Biochemist: What surface does this nanobody cover on its target, a Streptomyces anti-sigma factor antagonist?

Target: MGAMMRHPTYDIRERTVNDNTVIELSGELDLMASTELVACLDAVCEAVPSRLVLDLRRVTFLDCSGLALLCRIRNRLAGGRGQLLLVLDDTRHRRLLRLTGLSDTFDIVTDVATALTRTSPPGRSDTSADGGI

Starting nanobody: QVQLQESGGGLVQPGGSLRLSCAASGRTFGTLAVSWFRQAPGKEREFVAVAFLVLGATFYADSVQGRFTVSRDDAKNTVYLQMNSLKPEDTAVYYCAILIDVGPGGYETYWGQGTQVTVSS

Here is the predicted structure of the unmutated complex.
């Protein structure tokens, strides 16, 4: 009964840099990890002051469970409560985003330094309010 | 081998509603996600919505958020797209697609034939 609790396959680390919350996820983001992380990441999303940077570079396995978690995070930040940036450079993980149609949905950079200096890119939902009439 | 059939398209006035269905048959074991895409005349196919089988998670393109809802009937192997507050820019052929885990390192996407939605006064 305790075998899954004795050998965790993922880790999460949080830090704050100015108004950016940086979450580093590592290991395997499978169904178990994604399910266990929901409550924690929901709470992180509620506390974000302006930007959440989700660093996925140490993730060794990502499937649709992990993608669903990423989508949940984006949904919770929708409506201007905060910006989500993904730090992701693994070609296998980027391929899964393409296959699900999500490649252009996330703001993706390849390193945290870029994510911390990023201004809102043009053409995202931030600009649609001007033309809504 | 998986076969998908969309239905429920048609002509509707702006502000109206339609519900699309995507019925899956064949070997659907290993299904990870069901997505909706659309393609307007002269444009590239674009993402509309995804329903993941895990976590009960759904996700929508910004252009349809709050107006479209995905739901599932697992007993019927069917996914639905409820489209409310339709606008002329929603006019397109709508496609469903499913992503299946086919073994080590492999995913395959299967596509339906599409159903036409026309929003016009």
């Amino acid at each position: 009964m305790g075998a899954m609790m004795r050998h965790p396959t993922y880790d999460i680390r949080e830090r704050t840099v100015n108004d950016n919350t940086v979450i580093e996820l590592s290991g395997e983001l499978d169904l178990m990890a994604s399910t266990e992380l929901v409550a924690c990441l929901d709470a992180v999303c509620e506390a974000v002051p302006s930007r959440l940077v989700l660093d996925l570079r140490r993730v060794t396995f990502l499937d649709c469970s992990g993608l669903a978690l990423l989508c949940r995070i984006r949904n919770r930040l929708a409506g201007g409560r905060g910006q989500l940036l993904l730090v992701l450079d693994d070609t296998r993980h980027r391929r899964l985003l393409r296959l699900t149609g999500l490649s252009d949905t996330f703001d993706i950079v390849t390193d945290v330094a870029t994510a911390l200096t990023r201004t809102s890119p043009p053409g995202r939902s931030d600009t649609s309010a001007d033309g809504g009439i | 081998q998986v076969q998908l059939q969309e239905s429920g398209g048609g002509l509707v006035q702006p502000g109206g509603s339609l519900r699309l269905s995507c019925a899956a048959s064949g070997r659907t074991f290993g299904t990870l996600a069901v997505s909706w895409f659309r393609q307007a005349p002269g444009k590239e196919r674009e993402f509309v919505a995804v329903a993941f089988l895990v976590l009960g998670a759904t996700f929508y393109a910004d252009s349809v958020q709050g107006r479209f809802t995905v739901s599932r009937d697992d007993a019927k192997n069917t996914v639905y797209l409820q489209m409310n507050s339709l606008k002329p820019e929603d006019t397109a052929v709508y496609y469903c697609a499913i992503l299946i885990d086919v073994g080590p390192g492999g995913y395959e996407t299967y596509w339906g034939q599409g159903t036409q939605v026309t929003v016009s006064s």

Structural biologist: A largely hydrophobic patch of helices and adjoining loops. Numbering sequentially along each chain, binder Phe52 and Phe59 in CDR2 lie along the target helix spanning Cys64 to Asn75. Framework Phe37 and Phe47 cover the target loop around Gly101, binder Asp62 pairs with target Arg74, and CDR3 meets target Leu96 and Leu99. All structures and outcomes here come from computation, not measurement. Each round modifies the best design so far, the template.

Biochemist: What does binder Leu99 to Asp do?

Structural biologist: Predicted binding is greatly reduced. The leucine rests against the target's own Leu99, whereas the aspartate variant has no reliable placement. Burying a charge against hydrocarbon is probably costly.

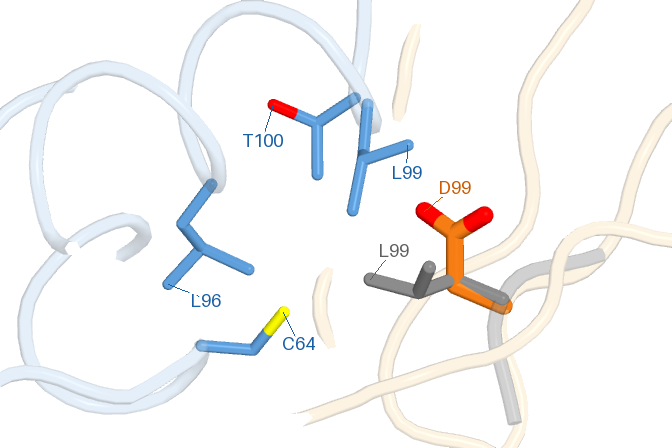
Binder Leu99 to Asp, overlaid on the template pose near target Leu96 and Leu99, with the old side chain gray, the new orange and target residues blue. Here and below, any dashes link polar atoms that lie close in one sampled model; the text follows the consensus of the predictions, so the two can differ.

Biochemist: And Ala33 to Gly, Ser35 to Gly and Val54 to Ile together?

Structural biologist: A large predicted loss. In the template, Ala33 grazes target Cys64, Ser35 grazes target Thr100, and Val54 meets target Leu31. The variant's position is uncertain. The glycines may loosen CDR1, but this round cannot separate the substitutions.

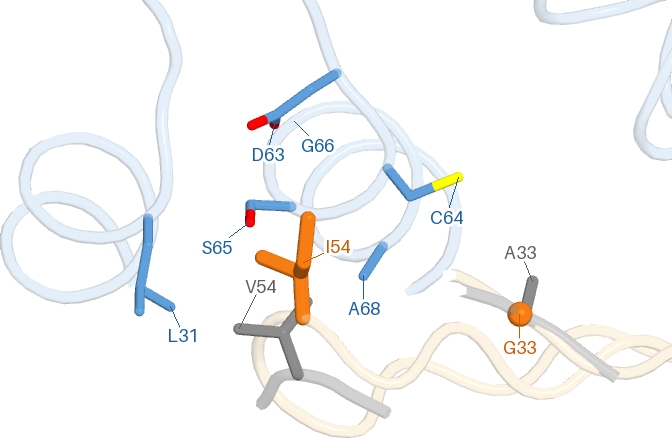
Val54 to Ile and Ala33 to Gly, overlaid on the template pose near target Leu31 and Cys64.

Biochemist: What about Ala33 to Ser, Tyr107 to Arg and Thr109 to Ile?

Structural biologist: The calculation disfavors them. Arg107 hydrogen-bonds to the target's Leu62 backbone and still meets Leu96, but gives up the tyrosine's contact with target Leu99. Ile109 presses more closely on that leucine, while Ser33 makes only light contact. Losing the aromatic ring may outweigh the additions.

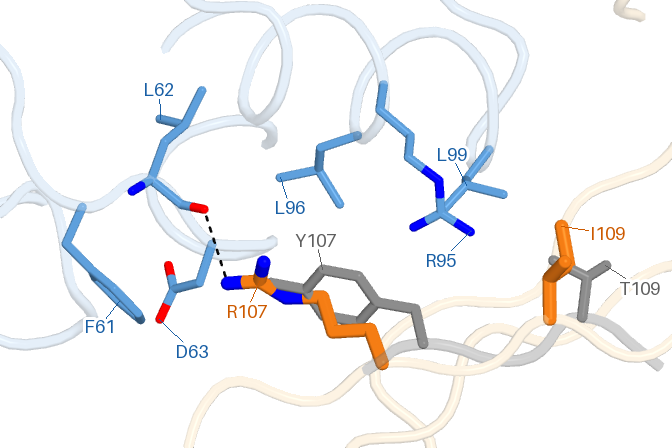
Tyr107 to Arg and Thr109 to Ile, with target Leu62, Leu96 and Leu99.

Biochemist: How does Leu55 to Glu fare?

Structural biologist: Predicted binding is improved, and this becomes the template. The leucine only skims target Thr35, Ser65 and Ala68. Glutamate settles against Cys64 and Ser65, hydrogen-bonding to that serine's backbone and side chain. A carboxylate plausibly suits this spot because the start of a helix exposes backbone NH groups.

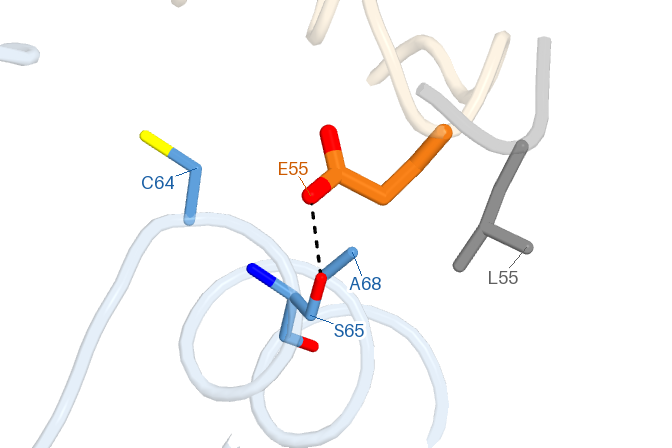
Leu55 to Glu beside target Cys64, Ser65 and Ala68, with the old binder overlaid on the new pose.

Biochemist: Next, Ala33 to Val, Phe52 to Trp and Phe59 to Tyr?

Structural biologist: Strongly disfavored by the calculation. Binder Phe52 normally covers target Cys64, Leu67, Ala68 and Cys71, while Phe59 nestles among target Cys71, Arg74, Asn75, Leu102 and Thr105. No dependable arrangement emerges for the variant. Every replacement is bigger, so crowding is a possible cause.

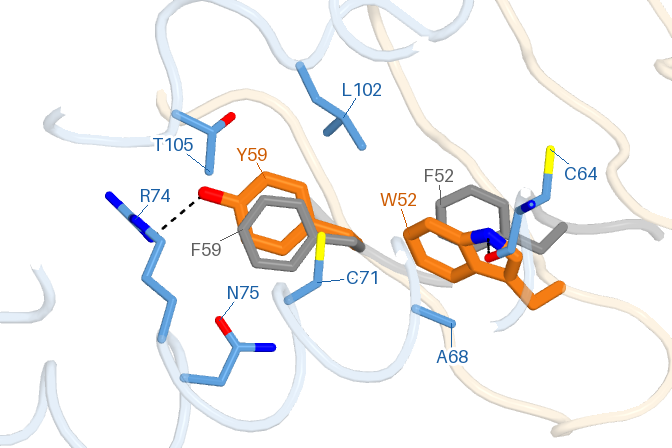
Phe59 to Tyr and Phe52 to Trp, with target Cys64, Cys71 and Leu102.

Biochemist: What happens with Pro104 to Arg?

Structural biologist: It gives a predicted gain and joins the template. Neither residue at this CDR3 position touches the target consistently, so the contacts do not explain the result.

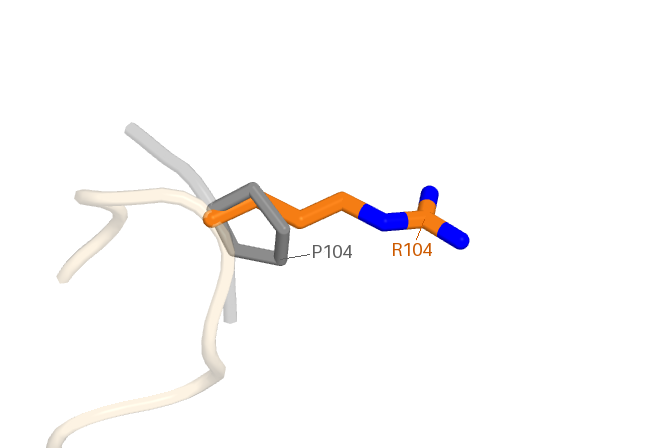
Pro104 to Arg, with no target residue near enough to be drawn.

Biochemist: And Phe59 to Ser?

Structural biologist: Predicted binding is sharply reduced. Of the ring's target partners, serine keeps only Cys71. Binder Glu55 also loses its hold on target Ser65, although the binder's Thr58 backbone gains a hydrogen bond to target Asn75. The ring seems to steady CDR2 beyond its own pocket.

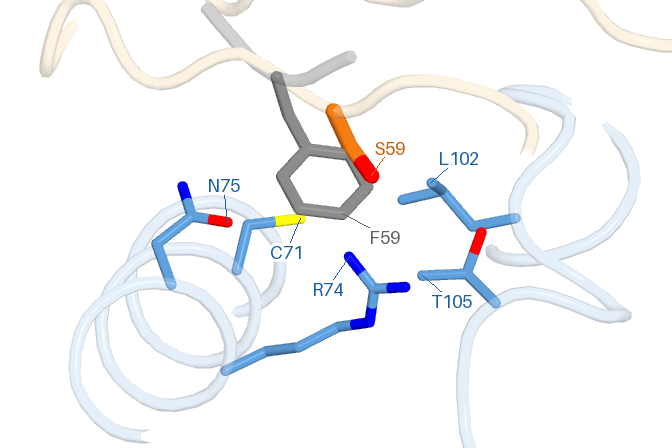
Phe59 to Ser, with target Cys71, Asn75 and Leu102.

Biochemist: What of Ser35 to Thr, Phe52 to Asn and Phe59 to Leu?

Structural biologist: This round brings a heavy predicted loss, with no trustworthy pose. In the current template, Ser35 hydrogen-bonds to the target's Thr100 backbone. Branching could disturb that bond, and replacing both rings removes hydrophobic surface, but their shares are unknown.

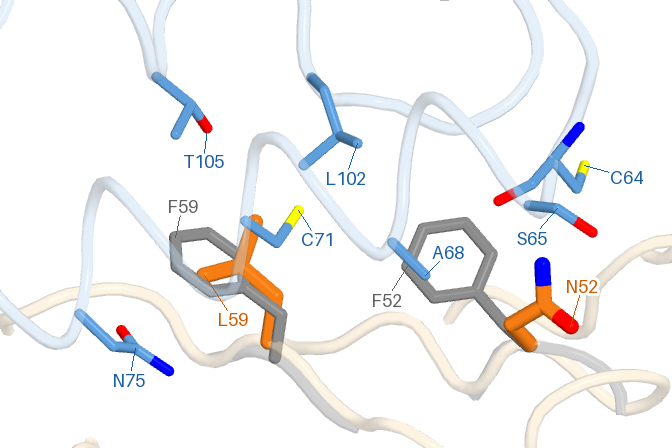
Phe59 to Leu and Phe52 to Asn, overlaid on the template pose near target Cys64, Cys71 and Leu102.

Biochemist: How about Phe52 to Met?

Structural biologist: The calculation strongly disfavors it. Methionine retains target Cys64, Leu67 and Ala68 but misses Cys71, and the hydrogen bonds from binder Glu55 to target Ser65 disappear. Hydrophobicity alone appears insufficient; the phenyl ring's shape probably matters.

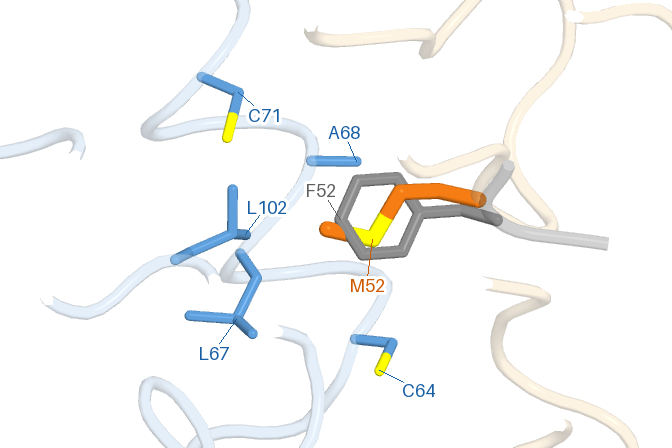
Phe52 to Met, with target Cys64, Leu67, Ala68 and Cys71.

Biochemist: And Ala33 to Val by itself?

Structural biologist: Predicted binding is much reduced. Valine sits firmly against target Cys64 and Thr100, which alanine merely brushes. Closer contact need not help: the branched side chain may prop the surfaces apart.

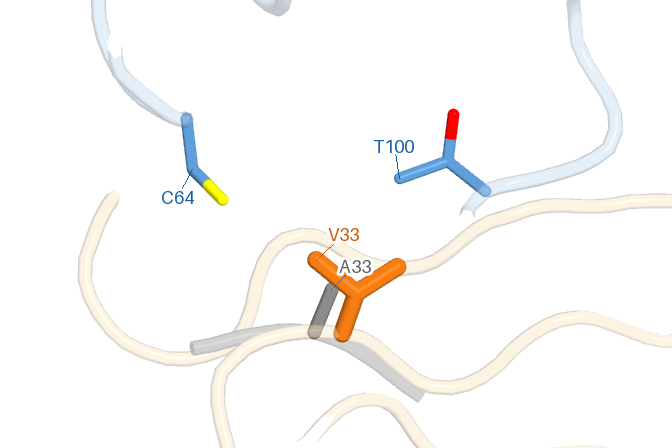
Ala33 to Val, with target Cys64 and Thr100.

Biochemist: What comes of Val50 to Ser?

Structural biologist: A large predicted loss. Valine lightly touches target Thr100 and Leu102, and the serine variant cannot be placed with confidence. Such faint contacts explain little, though valine may support the binder's neighboring rings.

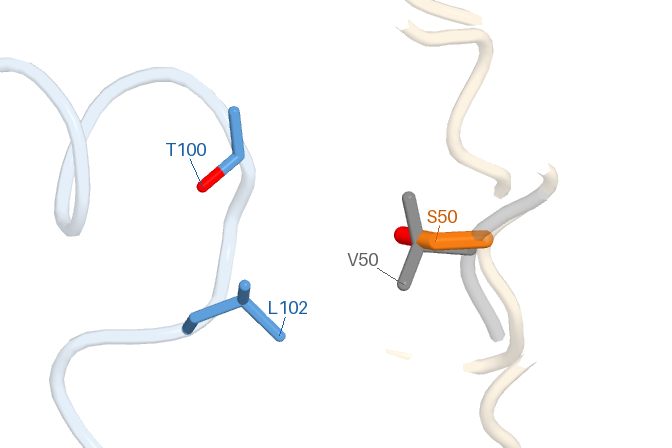
Val50 to Ser, with target Thr100 and Leu102.

Biochemist: And Leu32 to Pro?

Structural biologist: Predicted binding is reduced. Both residues contact target Cys64, but binder Glu55 loses its hydrogen bonds and packing with target Ser65. Binder Val54 now meets that serine, and the Tyr107 backbone bonds to target Arg95, apparently without compensating. Proline may reshape CDR1 and shift the adjacent loops.

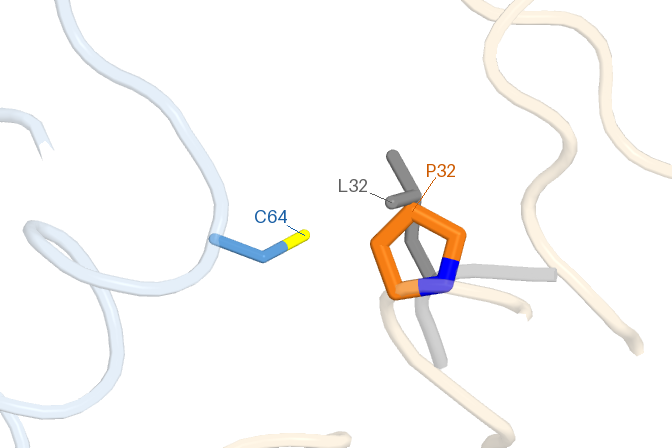
Leu32 to Pro, with target Cys64.

Biochemist: What do Phe52 to Trp, Phe59 to Leu and Tyr107 to Trp give?

Structural biologist: They are heavily disfavored by the calculation. The original rings cover the target helix around Cys71 and target Leu96 and Leu99; the variant has no clear binding position. All remain hydrophobic, suggesting a problem of shape, though no substitution is isolated.

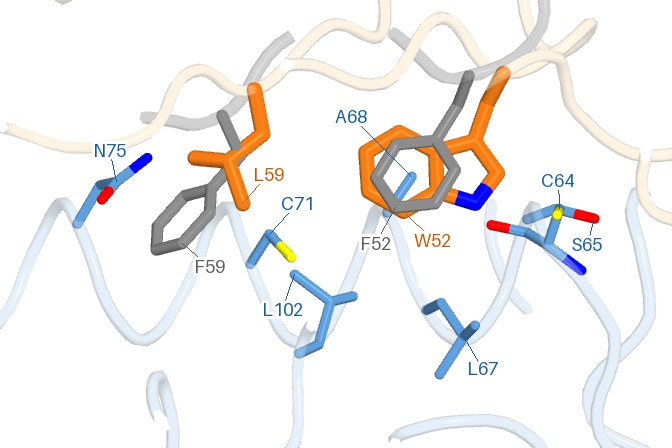
Phe52 to Trp and Phe59 to Leu, with target Cys64, Cys71 and Leu102.

Biochemist: How does Ser35 to Gly do alone?

Structural biologist: Predicted binding is greatly reduced, and the pose becomes uncertain. Glycine lacks the hydroxyl that bonds to the target's Thr100 backbone, and its flexibility may add to the cost.

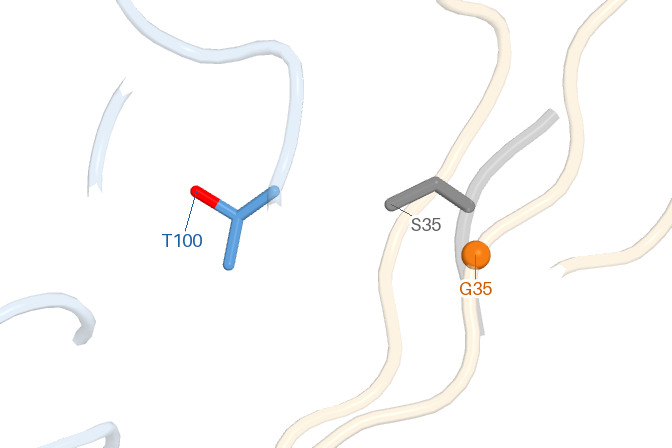
Ser35 to Gly, with target Thr100.

Biochemist: And Phe59 to Arg?

Structural biologist: The predicted loss is severe, with no reliable complex. Arginine would put a positive charge where the ring lies against target Leu102 and Arg74, probably a poor match for both the hydrocarbon and the like charge.

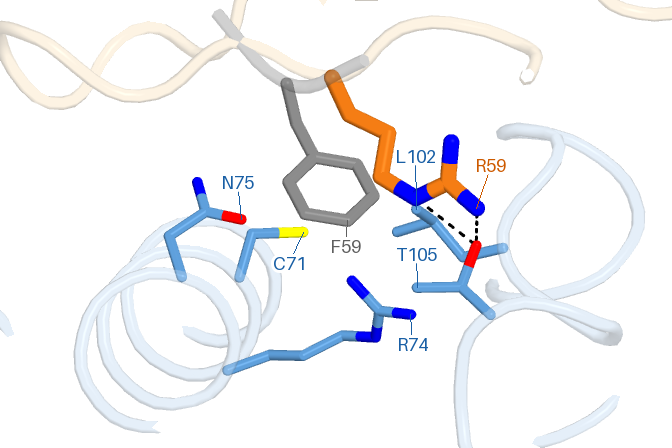
Phe59 to Arg, with target Cys71, Arg74 and Leu102.

Biochemist: What about Val54 to Ile, Ala57 to Phe and Asp101 to Gln?

Structural biologist: The calculation favors the set, and all three enter the template. Ala57 scarcely reaches target Ala68, whereas Phe57 lies across Ala68 and Cys71. Elsewhere, binder Val50 closes on target Leu102, and binder Arg104 forms a salt bridge with target Glu28 and rests on Phe61. Binder positions 54 and 101 make no lasting contact before or after. Wider hydrophobic coverage may help, but the gain belongs to the combination.

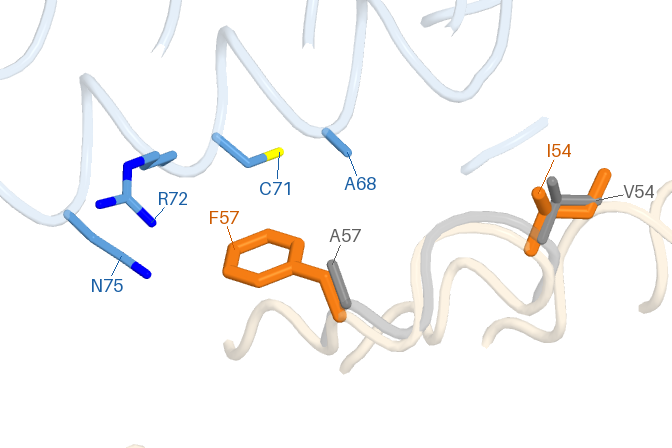
Ala57 to Phe and Val54 to Ile, with target Ala68 and Cys71.

Biochemist: What follows from Phe57 to Arg?

Structural biologist: Predicted binding is sharply reduced. Arginine only brushes target Ala68 and leaves Cys71, while binder Val50 slips from target Leu102. This suggests that the ring contributes by covering a nonpolar stretch of helix.

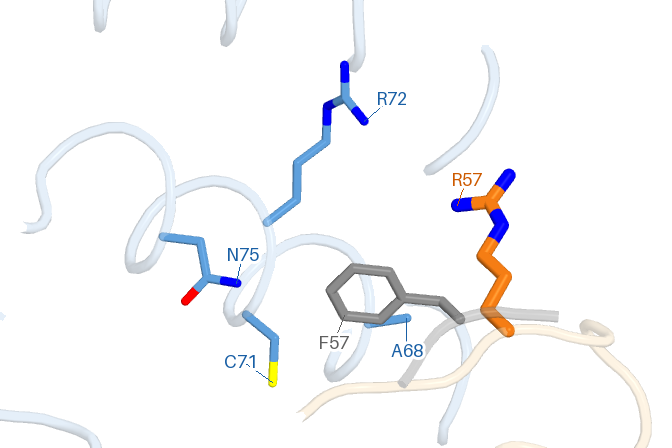
Phe57 to Arg, with target Ala68, Cys71 and Arg72.

Biochemist: And Ser35 to Gly, Glu55 to Thr and Tyr107 to Asn?

Structural biologist: Together they produce a large predicted loss. Gly35 loses the bond to target Thr100, Thr55 touches target Ser65 without hydrogen bonding, and Asn107 trades target Leu96 and Leu99 for a bond from its backbone to Arg95. Binder Val50 and Arg104 also lose their partners. New contacts from binder Ile54, Phe57 and Thr109 apparently cannot make up the difference.

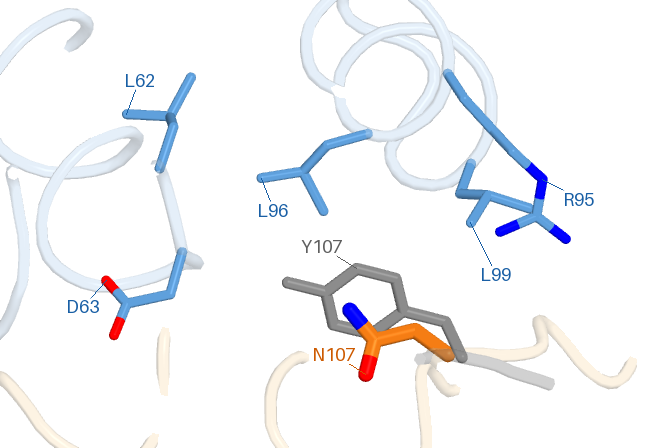
Tyr107 to Asn, with target Arg95, Leu96 and Leu99.

Biochemist: Which design comes out best overall?

Structural biologist: The one carrying Val54 to Ile, Leu55 to Glu, Ala57 to Phe, Asp101 to Gln and Pro104 to Arg. Its predicted binding is greatly improved over the start, and its interface is modelled with confidence.

Final nanobody: QVQLQESGGGLVQPGGSLRLSCAASGRTFGTLAVSWFRQAPGKEREFVAVAFLIEGFTFYADSVQGRFTVSRDDAKNTVYLQMNSLKPEDTAVYYCAILIQVGRGGYETYWGQGTQVTVSS

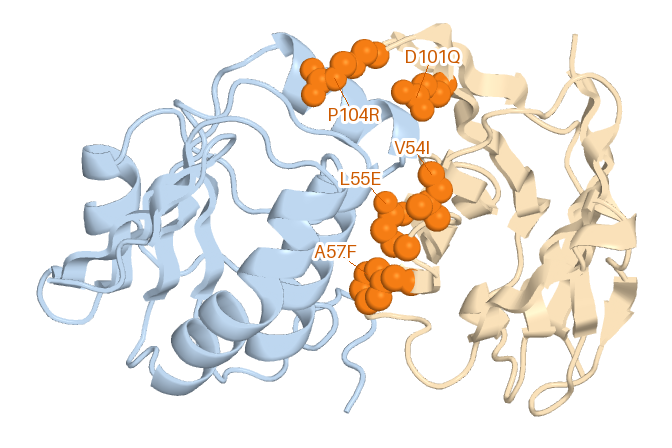
The final complex, with the target pale blue, the binder pale orange and side chains that differ from the start as orange spheres.

Biochemist: So what does this target want from a binder?

Structural biologist: The predictions favor phenylalanines at binder positions 52, 57 and 59, gathered around target Cys71. They also favor hydrogen bonds on either side, from Glu55 to target Ser65 and from Ser35 to the target's Thr100 backbone, along with a small alanine at binder position 33 and nonpolar side chains at 50 and 99. Binder Tyr107 covers the target's leucines, though it is never changed alone, and Arg104 is favored even before it reaches target Glu28. Framework Phe37, Phe47 and Asp62 supply contacts whose importance is untested.

The calculations disfavor charge at binder positions 57, 59 and 99, smaller or more flexible replacements for the central rings, valine at 33, glycine at 35, serine at 50 and proline at 32. Several disfavored variants gain contacts, so weigh each new contact against what the rest of the interface gives up.